The target is acyl carrier protein from Tsukamurella.

Target sequence: MEESIREIVARHGRLTRAISEVAGGDDLYSLGLTSHAAVNVMLAIEDRFAIEFPDSDMSKNTFGTMDSIVATVHRLAG

Starting nanobody, numbered sequentially like the target: QVQLQESGGGLVQAGGSLRLSCAASGNTSIIEVMGWYRQAPGKEREFVAAISRLGRTGYADSVKGRFTISRDNAKNTVYLQMNSLKPEDTAVYYCASGDGEYWGQGTQVTVSS

Folding the sequences together gives this model.
């Protein structure tokens, strides 16, 4: 699960650093994630895992770190 | 490889409507997210809207409520319905994959006052 999410973030997130250098707690917005790139990351995750982020999980905090993204996807996918 | 081709651009009066199409061909199964971007002269290219294969959508704040992105999976085509058009919407509109790897050649939209 986490490996697939990291691949999606690397592909869509437009980060300034290689995903292998991104720790789970690193602030993705400080690493170059824009609000529009976060939308593309969210949509790609929904497509890959066949899940839907509710409006309550669409906040900037959800996509703030790899750990928060992974935790949210794990909760939604069960 | 994937090819993207936009159509439907043109000249329209303010308050009017226009529908853009983006036909995708080639190995389209590798594209998770499709989107529309626009670039006005002297400005940076900006995000307009995106849609996943499952039909989930996202919009820039400047177009919410006026623009609707949709797709027809049987035709491998993505649409952008633009209503209540303003002169500020004048730009070249590009269809692109969400990862930025594939881009169409662009279609001009001009909104006259």
């Amino acid at each position: 699960m986490e490996e697939s999410i990291r691949e999606i973030v690397a592909r869509h997130g437009r980060l300034t650093r290689a995903i292998s250098e991104v720790a789970g707690g690193d602030d993705l917005y400080s690493l170059g994630l824009t609000s529009h790139a976060a939308v593309n990351v969210m949509l790609a995750i929904e497509d890959r895992f066949a899940i839907e982020f509710p409006d309550s999980d669409m906040s900037k905090n959800t996509f703030g770190t790899m750990d928060s993204i992974v935790a949210t996807v794990h909760r939604l996918a069960g | 490889q994937v090819q993207l081709q936009e159509s439907g651009g043109g000249l329209v009066q303010a308050g009017g409507s226009l529908r853009l199409s983006c036909a995708a061909s080639g190995n389209t199964s590798i594209i998770e997210v499709m989107g529309w971007y626009r670039q006005a002269p002297g400005k940076e290219r900006e995000f307009v809207a995106a849609i996943s294969r499952l039909g989930r959508t996202g919009y820039a704040d400047s177009v919410k409520g006026r623009f609707t992105i949709s797709r027809d999976n049987a035709k491998n085509t993505v649409y952008l319905q633009m209503n209540s058009l303003k002169p500020e919407d004048t730009a070249v509109y590009y269809c692109a994959s969400g990862d930025g790897e594939y881009w169409g050649q662009g279609t001009q939209v001009t909104v006259s006052s």

Every structure and binding effect described here is a computational prediction, not a measurement.

## Candidate 1

E32Q, R56N and G98N alter the binder's CDR1, CDR2 and CDR3 loops, respectively. The starting design has no reliable pose, so the old residues have no known partners. The variant is predicted to bind less tightly than the start. It also lacks a reliable pose, leaving the drop unexplained.

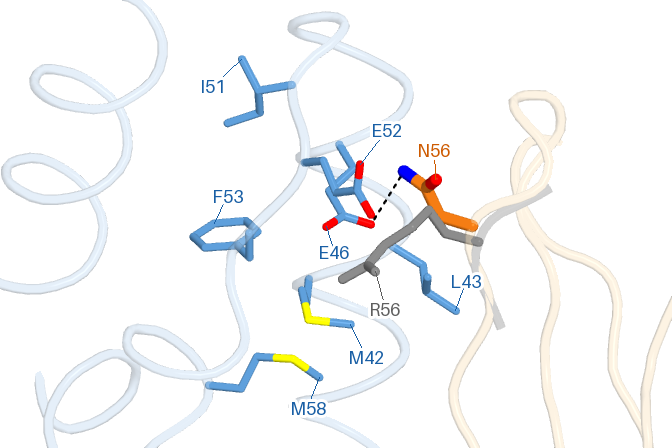
R56N near the target's Leu43, Glu46 and Glu52, with the old side chain gray, the new one orange and target residues blue. Dashes in these pictures mark polar contacts in a single prediction; some don't hold up in repeat predictions, and the text doesn't count them.

## Candidate 2

L54I branches a CDR2 side chain nearer the backbone, while G98E and G100S replace CDR3 glycines. With these edits, binding is likely to be poorer. The placement remains too uncertain to say why.

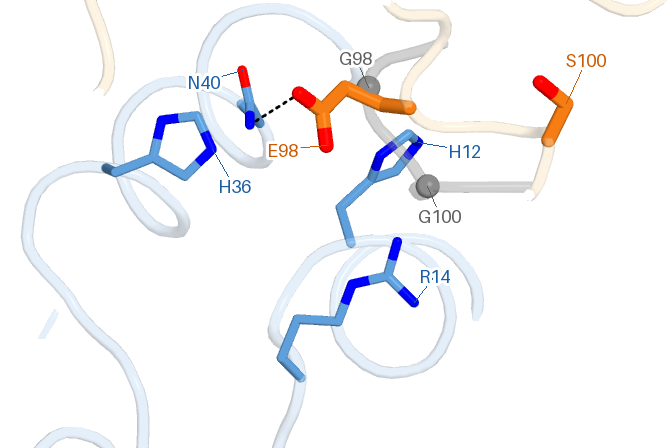
G98E and G100S with the target's His12, Arg14, His36 and Asn40.

## Candidate 3

V33Y puts a ring in CDR1, and D99S takes a charge out of CDR3. Predicted affinity falls below the start, again without a dependable pose to interpret.

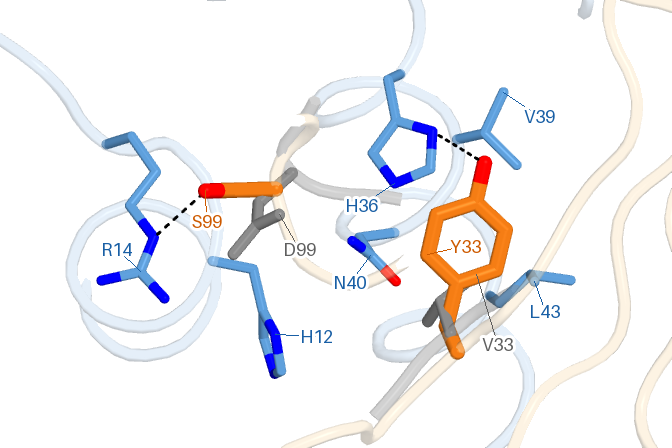
V33Y and D99S near the target's His12, Asn40 and Leu43, with the old binder overlaid on the new pose.

## Candidate 4

G100F gives a CDR3 glycine an aromatic side chain. The binder shows a predicted gain in affinity, making this the best design so far. A credible pose emerges, with Phe100 against the target's Arg14. A flat ring suits arginine's broad side chain and may help anchor the loop.

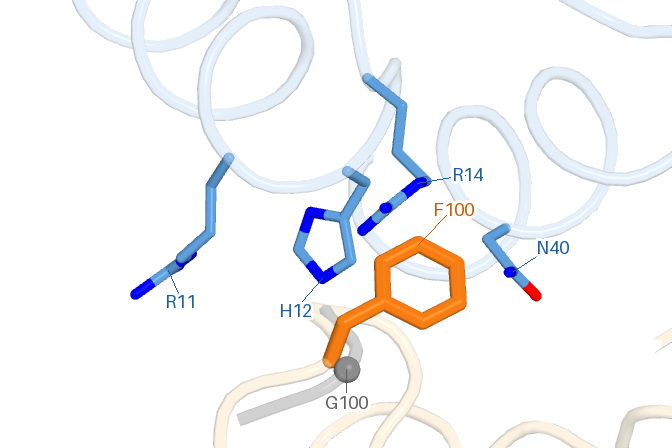
G100F with the target's Arg11, His12, Arg14 and Asn40.

## Candidate 5

V33I enlarges a valine resting on the target's Asn40, Leu43 and Ala44. G58A changes a CDR2 glycine with no consistent partner, and F100G removes the ring from the target's Arg14.

The modelled complex is about as tight as before, and the edits are not kept. Ile33 meets the target's His12 and Leu43, Ala58 reaches Leu43 too, and Gly100 only grazes Arg14. Salt bridges rearrange as well, so gains may be offsetting losses.

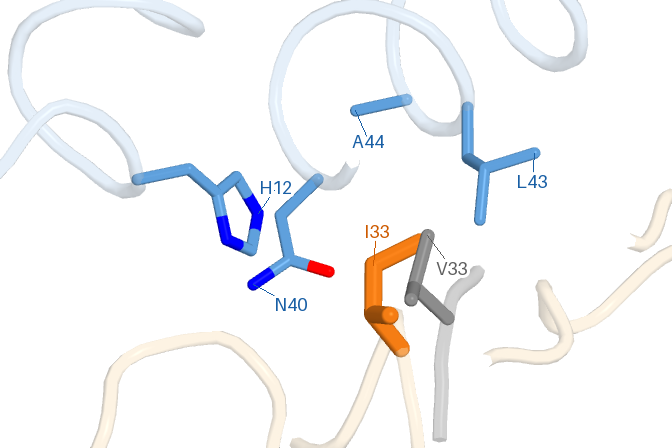
V33I with the target's His12, Asn40, Leu43 and Ala44.

## Candidate 6

G98K replaces a glycine that brushes the target's His12 and Asn40. Binding is likely to be far poorer. The pose becomes unreliable, perhaps because a long, positive side chain fits badly so near the target's Arg11 and His12.

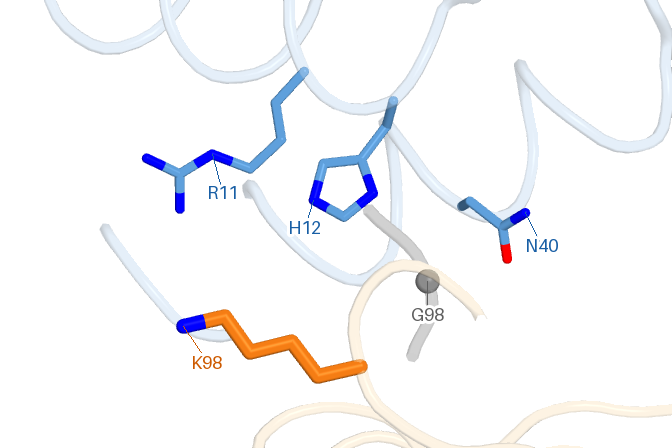
G98K with the target's Arg11, His12 and Asn40.

## Candidate 7

S52F enlarges a CDR2 serine lying against the target's Leu43. Predicted affinity is sharply diminished, and no trustworthy pose remains. Phenylalanine suits leucine chemically, but there is probably too little room for a ring.

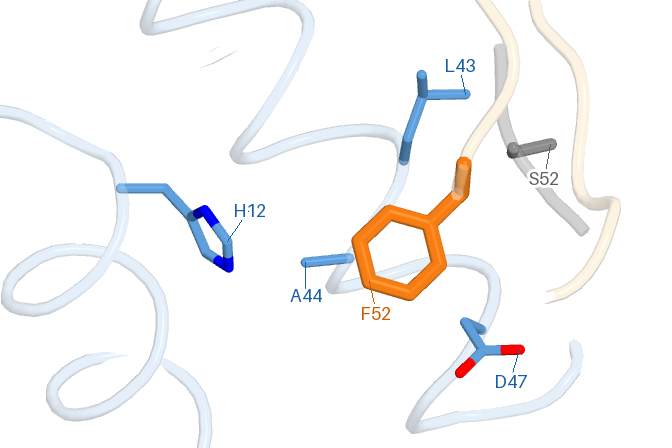
S52F with the target's Leu43, Ala44 and Asp47.

## Candidate 8

A50V enlarges a CDR2 alanine that skims the target's Asn40 and Leu43. D99S removes an aspartate that forms a salt bridge with the target's Arg11. The binder shows a predicted loss in affinity and has no clear pose. Crowding or the missing charge could be responsible.

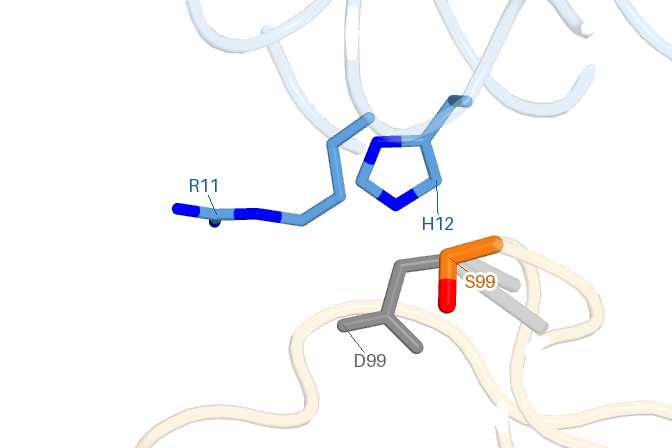
D99S with the target's Arg11 and His12.

## Candidate 9

R56N gives up salt bridges to the target's Glu46 and Glu52. E101L changes a CDR3 residue with no lasting contact. The variant is predicted to bind more tightly and becomes the best design so far.

Asn56 lies against the target's Glu46 and hydrogen bonds to Asp47, while Leu101 still has no steady partner. In the binder's framework, Tyr37 now meets the target's His36, and Phe47 meets its Val39. A shorter residue 56 may let the binder sit closer, though either edit could account for the gain.

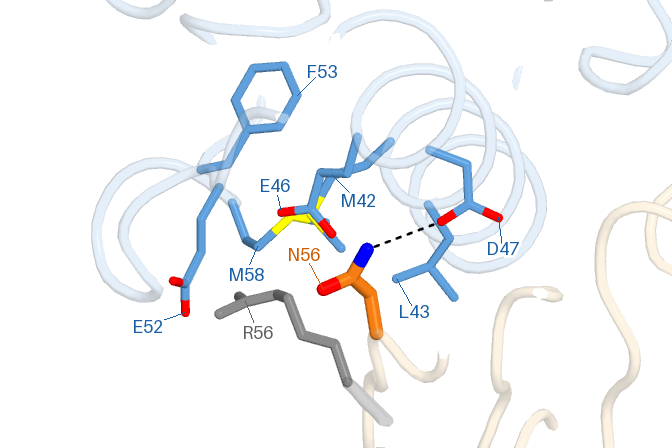
R56N with the target's Glu46, Asp47 and Glu52.

## Candidate 10

G58K replaces a glycine that grazes the target's Val39 and Leu43. G98N replaces one whose backbone hydrogen bonds to the target's Asn40. Binding is likely to be poorer, so neither edit is kept.

Lys58 stretches across the target's Val39, Met42, Leu43 and Met58 and pairs with Glu46. Asn98 has no steady contact, however, and the binder's Tyr37 also loses its bond to the target's Asn40. Those losses may outweigh what the lysine adds.

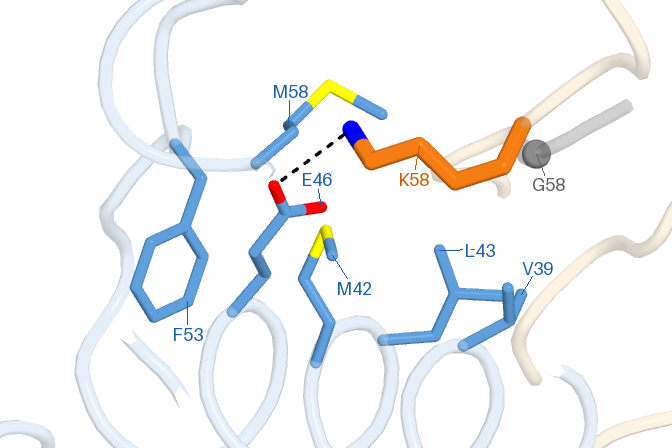
G58K with the target's Val39, Met42, Leu43, Glu46 and Met58.

## Candidate 11

L54F changes a leucine that rests on the target's Asp47 and bonds to it through the backbone. D99Q neutralizes the partner of the target's Arg11. Predicted affinity drops steeply, and the pose is no longer dependable. The added bulk, the lost charge or both may be at fault.

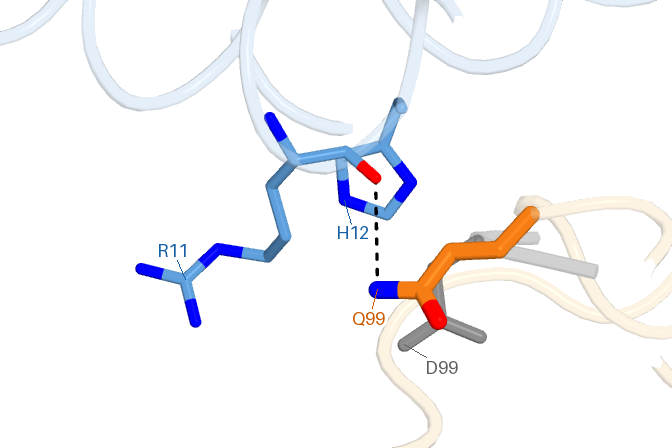
D99Q with the target's Arg11 and His12.

## Candidate 12

V33I, G58K and G98N come together. The valine sits on the target's Asn40, Leu43 and Ala44, Gly58 skims Val39 and Leu43, and Gly98 bonds to Asn40. The binder shows a large predicted gain in affinity, and all three edits enter the best design so far.

Ile33 presses on the target's Asn40 and Leu43, while Asn98 has no steady partner. Lys58 covers the same hydrophobic patch as in candidate 10, pairs with the target's Glu46 and now also bonds to the backbone of Phe53. The binder's Lys64 gains a salt bridge to the target's Asp55.

Only V33I separates this design from candidate 10, so isoleucine makes the difference in this setting. Its extra carbon may seat the binder in a way that lets Lys58 fit better.

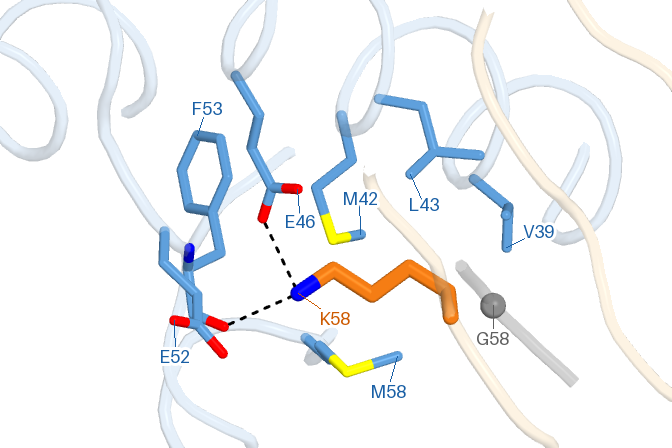
G58K with the target's Met42, Leu43, Glu46, Phe53 and Met58.

## Candidate 13

N56T changes the asparagine bonded to the target's Asp47. K58M removes the charge from the lysine that spans the hydrophobic patch to reach the target's Glu46 and Phe53. The modelled complex is much less tight.

Thr56 still bonds to the target's Asp47, though the backbone of the binder's Leu54 no longer does. Met58 keeps most of the lysine's packing but neither polar link. The charged tip probably matters, although threonine may share the blame.

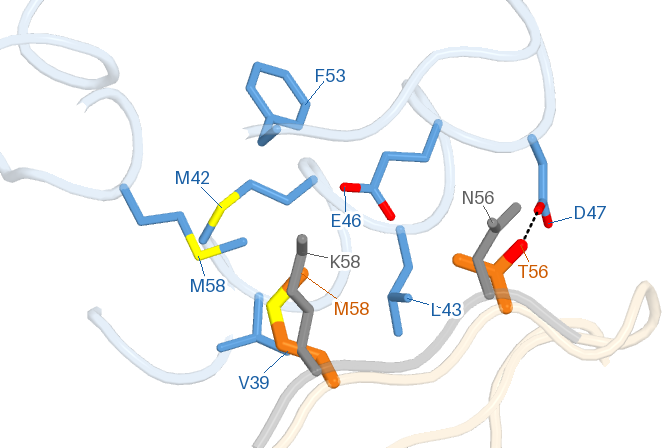
K58M and N56T with the target's Leu43, Glu46, Asp47 and Phe53.

## Candidate 14

I33L reshapes the side chain on the target's Asn40 and Leu43, and N56I replaces the hydrogen bond donor facing its Asp47. Binding is likely to be far poorer, and no convincing pose survives. Leucine may fit badly, or isoleucine may leave the acid without a partner.

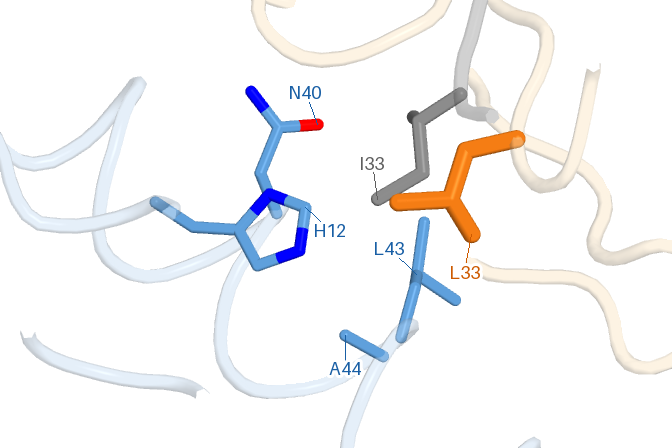
I33L with the target's His12, Asn40, Leu43 and Ala44.

## Candidate 15

E32S removes a salt bridge to the target's Arg11 and a hydrogen bond to His12. F100V shrinks the ring that now lies on the target's Arg14, His36 and Ala37. Predicted affinity is greatly diminished, with an uncertain pose. Shortening both side chains may loosen this end of the interface.

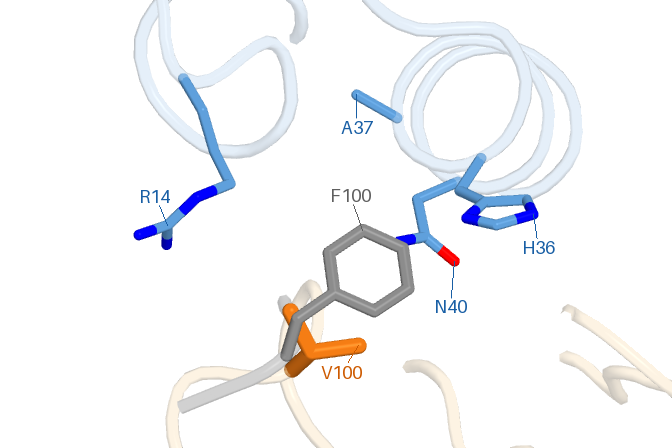
F100V with the target's Arg14, His36, Ala37 and Asn40.

## Candidate 16

N56P alone replaces the asparagine that touches the target's Glu46 and bonds to Asp47. The binder shows a large predicted loss in affinity. Proline touches both acids but cannot donate a hydrogen bond, and its rigid ring may also distort CDR2.

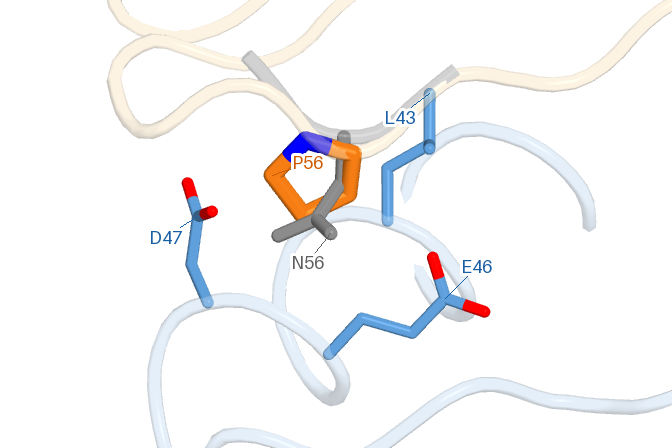
N56P with the target's Leu43, Glu46 and Asp47.

## Candidate 17

E32D shortens the acid that engages the target's Arg11 and His12. The variant is predicted to bind about as tightly as the best design so far, and is not kept. Asp32 loses both links and sits near the like-charged Asp47 of the target. The contacts do not explain why this costs so little.

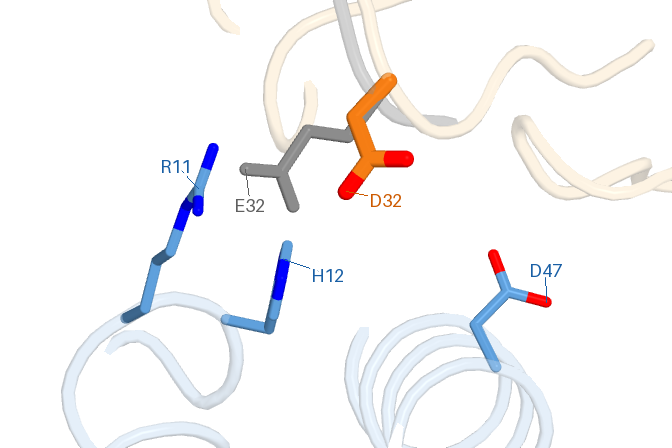
E32D with the target's Arg11, His12 and Asp47.

## Candidate 18

T57K changes a CDR2 threonine that only brushes the target's Leu43. Binding is likely to be comparable, and threonine stays. Lysine makes the same glancing contact, suggesting that this side chain contributes little.

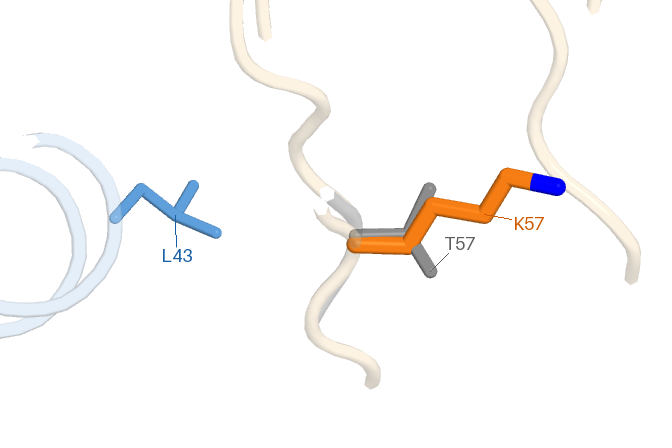
T57K with the target's Leu43.

## Candidate 19

D99I replaces an aspartate that now hydrogen bonds to the target's His12 and Asn40. Predicted affinity falls a long way. Ile99 only skims the target's His12 and Arg14, and the binder's Phe100 loses contact with Arg14 and Ala37. The aspartate's bonds probably hold CDR3 in place for the ring.

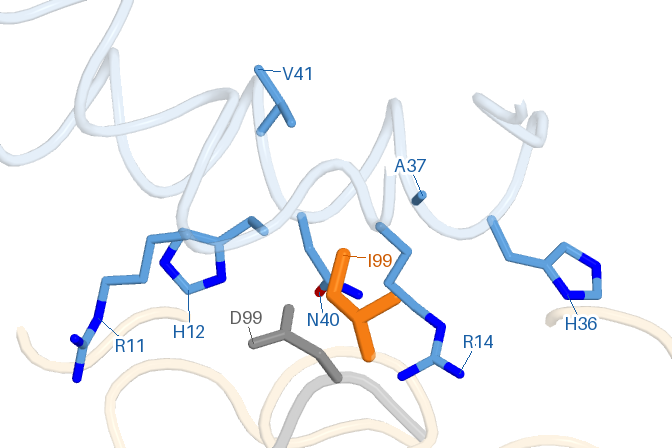
D99I with the target's His12, Arg14, Ala37 and Asn40.

## What this target wants

The best design overall is candidate 12, carrying V33I, R56N, G58K, G98N, G100F and E101L. It has a confidently modelled interface and is predicted to bind far better than the start.

Final sequence: QVQLQESGGGLVQAGGSLRLSCAASGNTSIIEIMGWYRQAPGKEREFVAAISRLGNTKYADSVKGRFTISRDNAKNTVYLQMNSLKPEDTAVYYCASNDFLYWGQGTQVTVSS

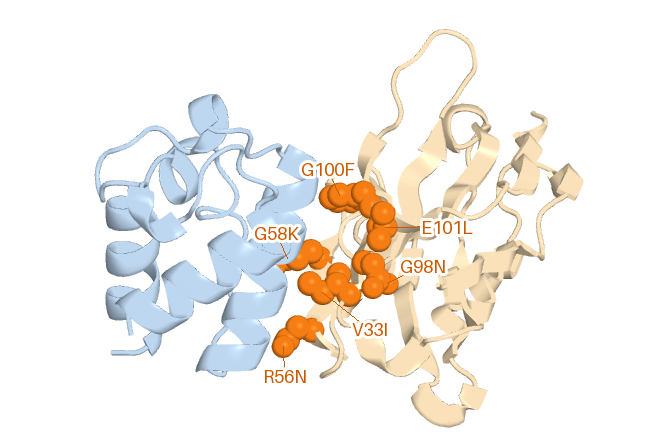
The whole final complex, with the target pale blue, the binder pale orange and side chains that differ from the start as orange spheres.

Along the target's helix from His36 to Asp47, the predictions favor close packing joined to polar bonds. That means isoleucine at binder position 33, against the target's Asn40 and Leu43, together with lysine at 58, whose carbon chain covers the hydrophobic patch while its tip reaches Glu46. The target's Asp47 takes hydrogen bonds from a small Ser52, the Leu54 backbone and Asn56. The framework's Tyr37, Phe47 and Lys64 add support.

Around the target's His12, Arg14 and Asn40, the predictions favor aspartate at binder position 99 and an aromatic ring at 100. Position 32 accepts either acid, and 57 tolerates lysine.

The predictions argue most clearly against phenylalanine at 52, proline at 56, lysine at 98 and isoleucine at 99. Methionine at 58 and valine at 100 also look unfavorable, though each was tried only alongside another edit.